# Reading substitutions in a minibinder for a DUF1311 protein

The target, a DUF1311 domain-containing protein from Silanimonas sp.: MVRILVPLLLCAAFAPGSTSASDRQFTSCMHRAGGITLEMLNCIGQAQERAEARLATTLSKAIGSLSPSRHDSLGDAQRAWLAYRRAHCGFLADPEGGTSASLVSADCWLSLTQERVAFLDTLVDHSTVLLR

The starting design, a 93-residue minibinder: DDDDDEEIIEALEEIAESGDFEWRVHALFFRELARELRAIDDSEEFERRLVRLIAEYGRRLRGDKAELRRVFRRLRRKGMSPELEAVFADILA

Modelled complex:
């Protein structure tokens, strides 16, 4: 029951910003897909393309916000995370799990990528822009 | 026609299992497309479904189409109908 109320509060908390336009685009696409597997995979794929672009940009900004002594450690963490995402979401793509396993795996790819972007954003120096 | 259809399905499965997709969601699309095509006995329906789904998938891509170009090159090496080839040419333009 608490989880039902949380989506409304999260929407209000994240309403301003570029990610809310991307979230609306994804949500509209999924509604048009109407539960059809190939259509939903297409929507998730488009959202993943946008998340990958944000991942690259945010990583670059995070590197620029950190002293050079932190760069190798962040790079190691990022490589480990990429390997984890591939292994974990690949595990969920059970060939014997039918179309639902494909959707679960695709959602895993998107969700993990968006979560990583959010984490990397905490490393970005926002001192010149306090309202990010 | 049936032998050609099976070769197309096998190519889609090989592409879905390859490492050509930097991120795997496109590979999952091609895996599910191959699964759907295997259920179609009629070659005319097979071709209509394949052409439509590839066209719809390609029109919705907004980013780099390098992965889709790799799919096209692999399917062209296996042989494809002029209609399917025209769809890829339009998507990749």
């Amino acid at each position: 029951m608490v989880r039902i109320l949380v989506p409304l509060l999260l929407c209000a908390a994240f309403a301003p910003g570029s990610t809310s336009a991307s979230d609306r685009q994804f949500t509209s696409c999924m509604h048009r897909a109407g539960g059809i597997t190939l259509e939903m995979l297409n929507c998730i794929g488009q959202a993943q393309e946008r998340a990958e672009a944000r991942l690259a940009t945010t990583l670059s900004k995070a590197i620029g916000s950190l002293s050079p002594s932190r760069h190798d450690s962040l790079g190691d963490a990022q490589r480990a995370w990429l390997a984890y995402r591939r292994a974990h979401c690949g595990f969920l793509a059970d060939p014997e799990g039918g179309t639902s396993a494909s959707l679960v795996s695709a959602d895993c790819w998107l969700s993990l990528t968006q979560e990583r972007v959010a984490f990397l954003d905490t490393l970005v120096d926002h001192s010149t822009v306090l309202l990010r | 026609d049936d032998d050609d259809d099976e070769e197309i399905i096998e190519a889609l499965e090989e592409i879905a299992e390859s490492g050509d997709f930097e991120w795997r969601v496109h590979a999952l699309f091609f895996r599910e497309l191959a699964r759907e095509l295997r259920a179609i006995d009629d070659s005319e329906e097979f071709e209509r479904r394949l052409v439509r789904l590839i066209a719809e998938y390609g029109r919705r891509l907004r980013g780099d189409k390098a992965e889709l170009r790799r799919v096209f090159r692999r399917l062209r090496r296996k042989g494809m109908s002029p209609e399917l080839e025209a769809v890829f040419a339009d998507i990749l333009a």

The target's site is mostly helical, with nonpolar L38, L41, I44, A106 and W109 among polar and charged residues such as E39, N42, E49, R86 and S102. The binder faces it with its second and third helices and nearby loops. All structures and binding effects here are computed, not measured.

## V25A

What is the expected affinity change for V25A? A decrease. The binder's V25 rests against target I44, G45, A106 and W109, whereas the alanine design has no reliable pose. Alanine probably leaves this patch underfilled.

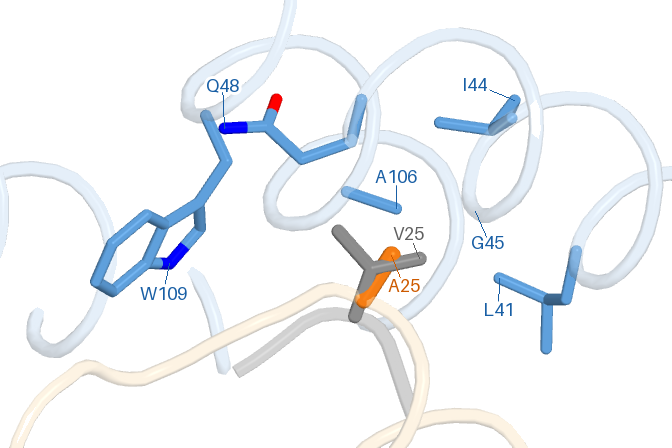
V25A near target I44, G45, A106 and W109, with the old side chain gray, the new one orange and target residues blue. Throughout, dashed lines are the polar contacts of just the one model drawn; the text counts only contacts that most of the models share.

## R24P

Does R24P reduce predicted affinity? No, it raises it. Arginine, early in the binder's second helix, touches target W109 but lies near the similarly charged target R86. Proline keeps the W109 contact, plausibly relieving repulsion and steadying the helix start. Although binder V25 loses target W109 and binder R62 loses its backbone bond to target E49, this design becomes the current lead.

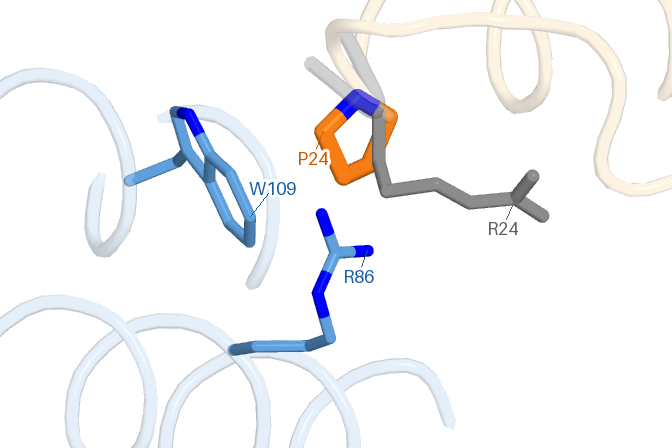
R24P beside target R86 and W109.

## F29H

Would you expect F29H to help the binder engage? No, it should hinder engagement greatly. The second helix's F29 lies against target L38 and N42, and histidine yields no dependable pose. Its smaller, more polar ring may cover the leucine poorly.

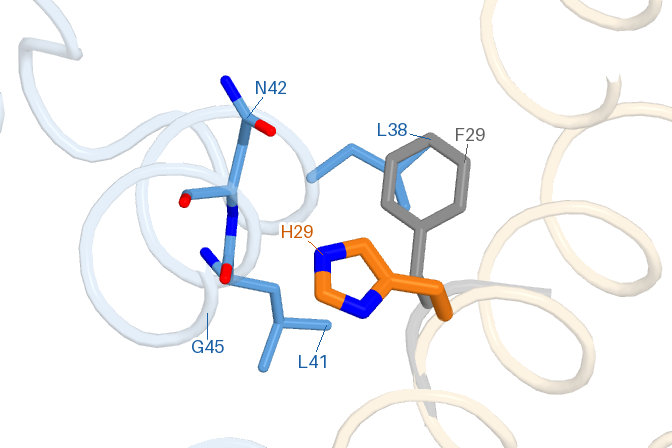
F29H near target L38 and N42.

## E32L

Does E32L outperform the current lead in predicted binding? No, it falls far short. Binder E32 nestles against target T37 and L41 and hydrogen-bonds to T99 and S102. Leucine's side chain cannot make those bonds, which may be why its placement is uncertain.

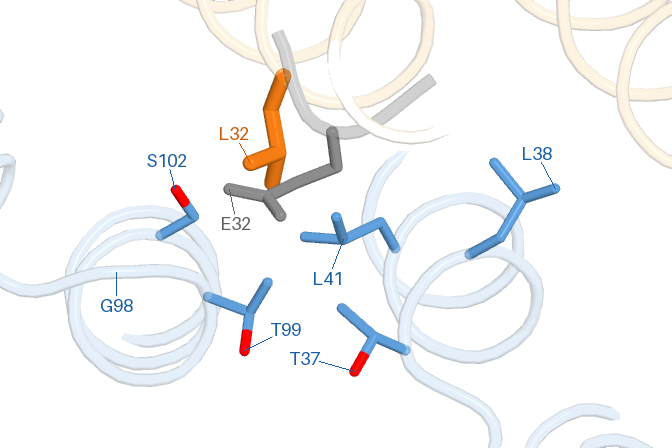
E32L among target T37, L41, T99 and S102.

## L61N

Does L61N make the binder less effective in the model? No, more effective. Neither residue touches the target consistently from this binder loop, and binder E36 loses its hold on target L38, so contacts do not explain the gain. The substitution joins R24P in the current lead.

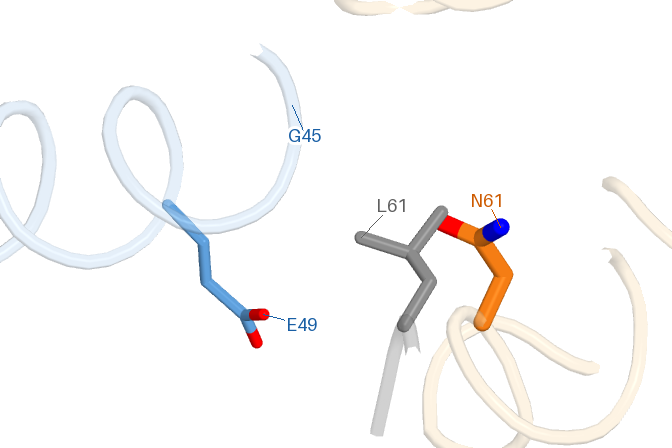
L61N near target G45 and E49.

## E36D

Does E36D weaken or strengthen predicted binding? It weakens it. Glutamate in the second helix only grazes target L38, while aspartate sits against it. Closer contact brings no benefit, perhaps because aspartate is a poorer helix former.

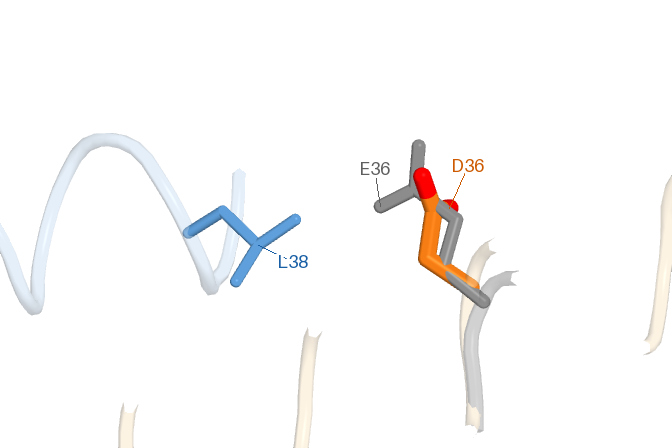
E36D beside target L38.

## Y57V

What affinity change is expected from Y57V? A large decrease. Y57, in the third helix, brushes target N42; valine makes no lasting contact, though binder E36 regains target L38. So slight a lost contact suggests that the ring mainly supports the binder's own structure.

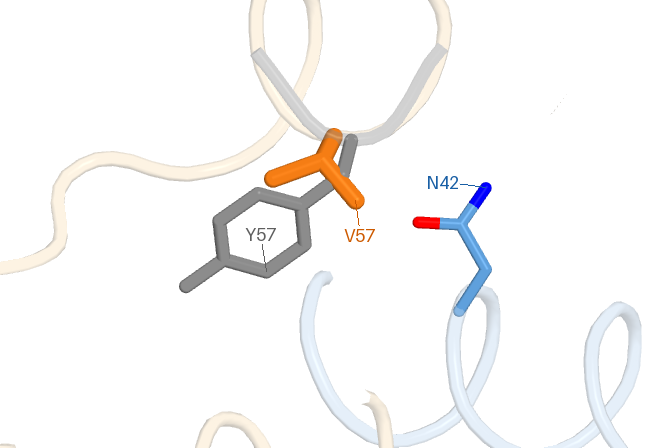
Y57V near target N42.

## R52E

Does R52E lower computed affinity? No, it raises it. Neither side chain holds a target contact from the binder's third helix, although binder E36 settles back onto target L38. The benefit is presumably indirect, and the current lead now carries R24P+L61N+R52E.

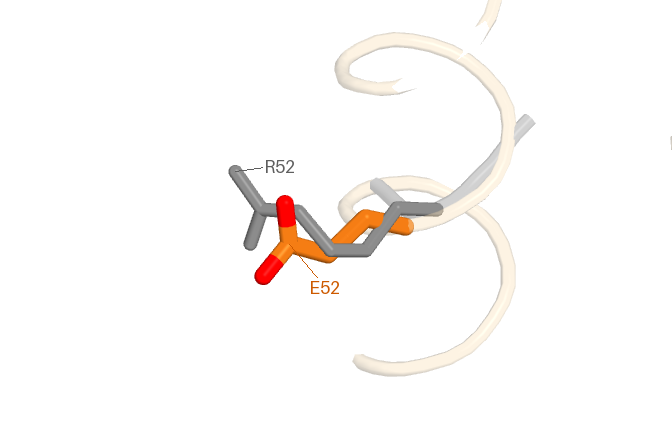
R52E, with no target residue close enough to be drawn.

## W23F

Should W23F help the binder engage? No, it is predicted to hinder it badly. From a binder loop, tryptophan spans target Q48, E49 and E52; phenylalanine misses E49, suggesting that ring size matters. Binder R31 gains a hydrogen bond to target S102, but binder R60 loses its bond to target Q46.

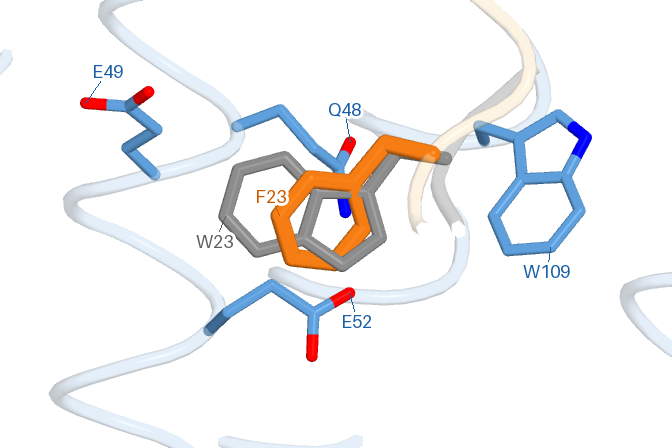
W23F against target Q48, E49 and E52.

## V25A

Does V25A, now made in the current lead, outperform it in modelled binding? No, it does much worse. Valine touches target L41, I44, G45 and A106, while alanine keeps only I44, again suggesting an underfilled patch. Binder L28 picks up target L41, but the binder's E36 and R60 lose their L38 contact and Q46 bond, respectively.

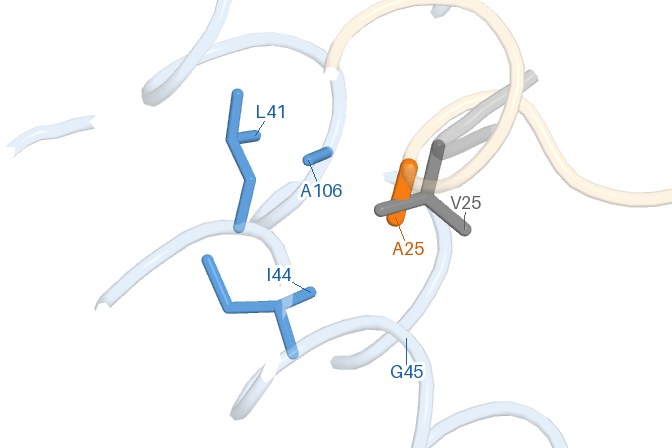
V25A among target L41, I44, G45 and A106.

## N61K

Does N61K leave the binder less effective in the predictions? Yes, much less. The loop asparagine now skims target N42 and G45, whereas lysine skims target E49. Opposite charges might seem attractive, but no salt bridge appears, and binder R60 loses its hydrogen bond to target Q46.

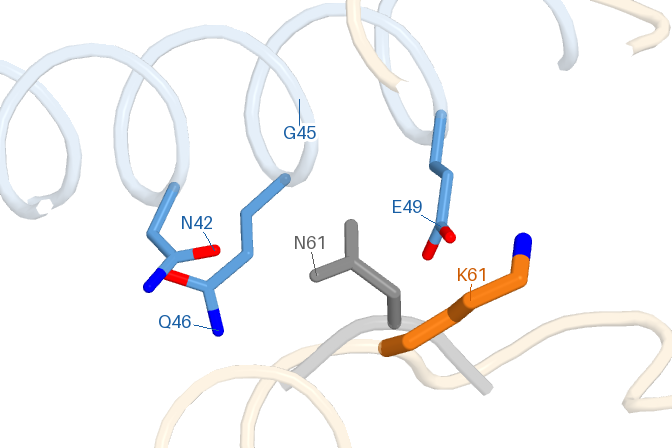
N61K near target N42, G45, Q46 and E49.

## L33R

Does L33R weaken or strengthen modelled binding? It weakens it sharply. The second helix's L33 meets target L38, leucine against leucine. With arginine the complex has no trustworthy pose, probably because a long, charged side chain suits this greasy spot poorly.

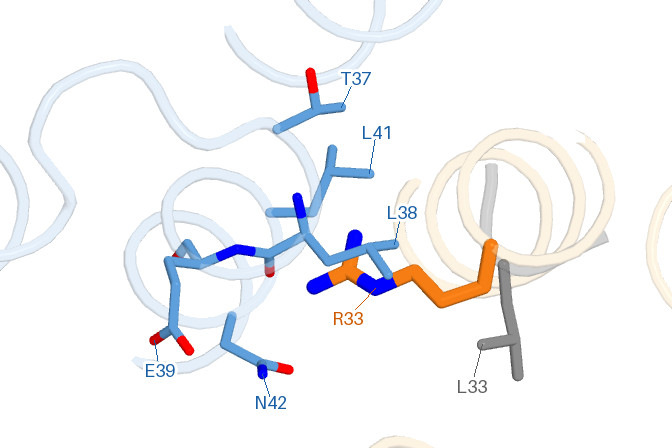
L33R laid onto the earlier design's pose, near target L38.

## N61Y

How is N61Y expected to change affinity? It decreases it. Tyrosine gives up asparagine's light touch on target N42 and G45, while binder R62 comes to rest on target E49. Since leucine, lysine and tyrosine all trail asparagine, this loop may prefer a compact polar residue.

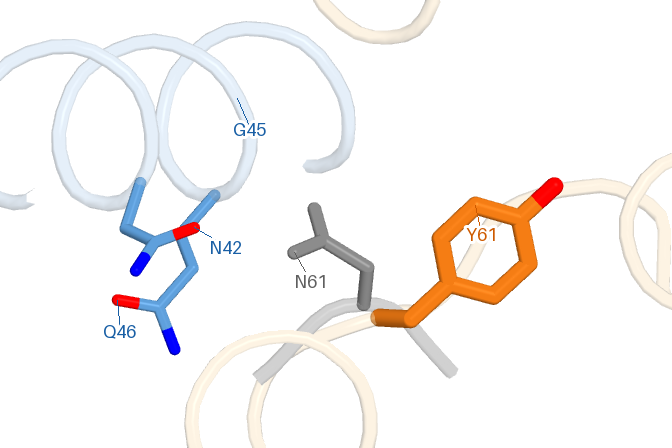
N61Y near target N42, G45 and Q46.

## F29D

Does F29D reduce predicted affinity? Yes, greatly. Aspartate replaces the binder's ring on target L38 and N42 with a short, charged group, and no convincing pose emerges. Lost nonpolar cover is a likely cause.

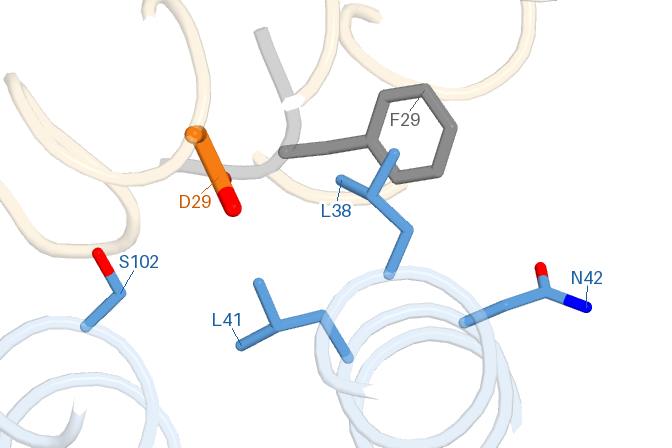
F29D near target L38 and N42.

## E36M

Would you expect E36M to aid engagement? No, it should hinder it considerably. Methionine touches target L38 just as glutamate does, but binder V25 slips off target L41 and I44, and binder R60 loses its bond to target Q46. The local contact does not explain these shifts.

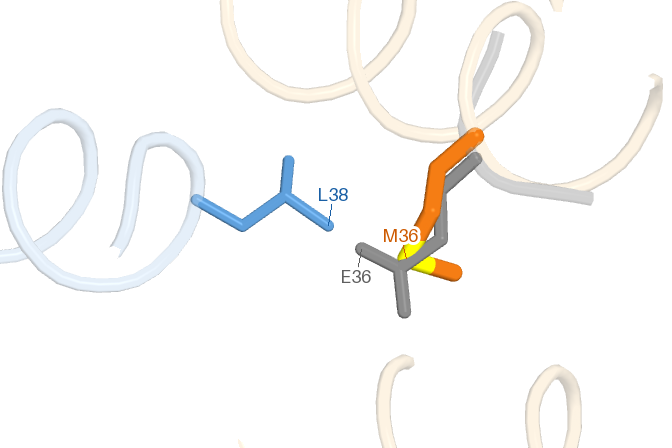
E36M beside target L38.

## P24R

Does P24R beat the current lead in computed binding? No, it trails by a wide margin. Both residues touch target W109, but arginine again brings positive charge near target R86, consistent with repulsion. Backbone hydrogen bonds appear from binder F21 to target R86 and binder R60 to target Q46, while binder W23 and V25 lose target Q48 and L41, respectively.

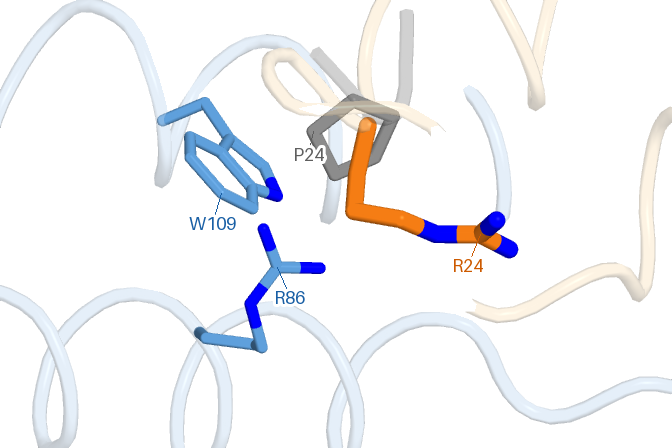
P24R beside target R86 and W109.

## E32D

Is the binder predicted to be less effective with E32D? Yes, far less. Aspartate keeps the charge and the bond to target S102, but loses the T37 contact and the T99 bond. Binder F29 gains target L41 and binder R31 bonds to target S102, without making up the difference. Glutamate's reach apparently matters alongside its polarity.

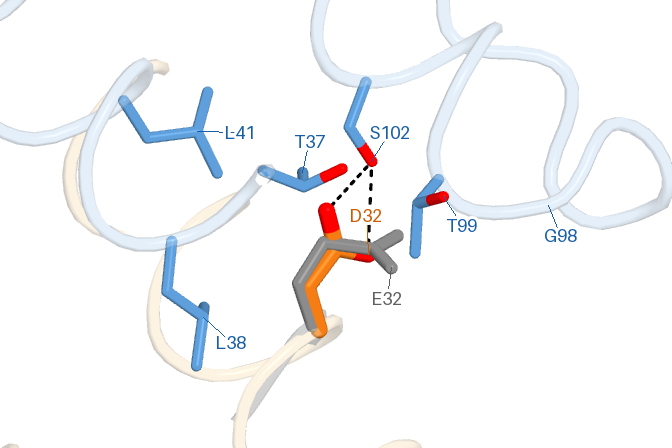
E32D among target T37, L41, T99 and S102.

## F29V

Does F29V weaken or strengthen computed binding? It weakens it markedly, leaving the pose in doubt. Valine is nonpolar but probably too short to cover target L38 and N42 as the binder's phenylalanine does.

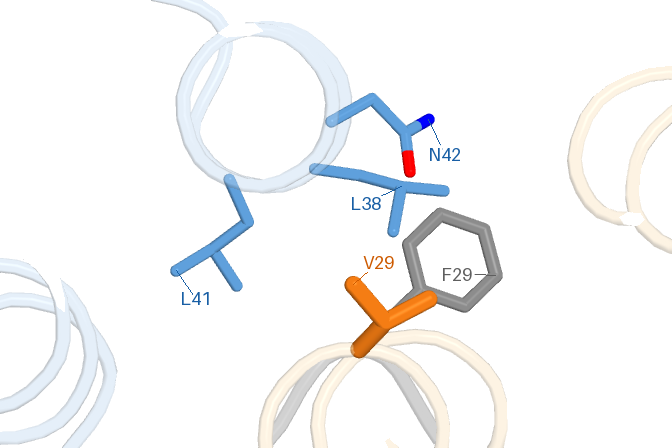
F29V near target L38, L41 and N42.

## F29H

What affinity change is expected for F29H in the current lead? A decrease. Here histidine holds target L38 but loses N42. Binder V25 and L33 lose target L41 and L38, respectively, although binder R60 gains a backbone bond to target Q46. Together, the substitutions here suggest a need for both size and nonpolar character.

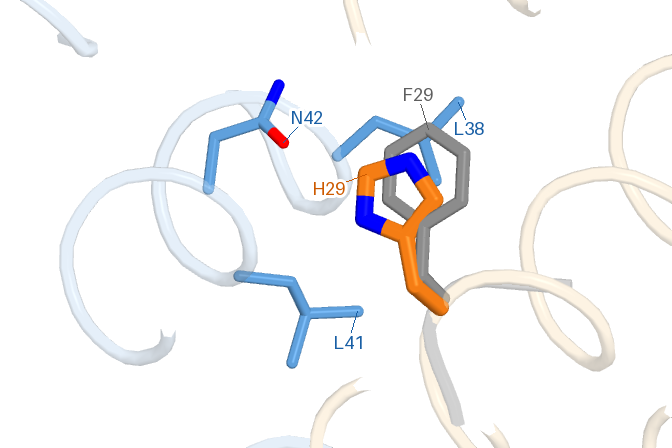
F29H near target L38, L41 and N42.

## The overall best design

The best design carries R24P+L61N+R52E. Its predicted binding is far better than the starting design's, and its interface is modelled with confidence.

Its sequence: DDDDDEEIIEALEEIAESGDFEWPVHALFFRELARELRAIDDSEEFERRLVELIAEYGRRNRGDKAELRRVFRRLRRKGMSPELEAVFADILA

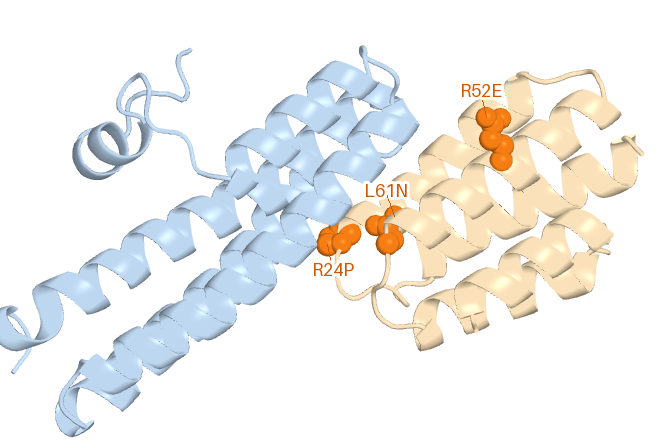
The final complex, with the target pale blue, the binder pale orange and side chains that differ from the start as orange spheres.

## What this target wants

The predictions favor an interface carried by the binder's second helix and the loop before it. They call for a broad tryptophan at 23 across target Q48, E49 and E52, and valine at 25 against target L41, I44, G45 and A106. Target L38 is best covered by phenylalanine at 29 and leucine at 33. Position 32 needs glutamate's length and polarity to bond with target T99 and S102, and proline is preferred to arginine at 24, near target W109 and R86.

Binder R60, never itself substituted, forms a salt bridge with target E39 and a hydrogen bond to target Q46 that several poorer designs lose. The predictions also favor binder E36, E52, Y57 and N61, for reasons their contacts leave unclear.

Avoid shrinking the side chains at binder positions 23, 25, 29 and 32, placing polar or charged groups at 29 or 33, and bringing positive charge close to target R86.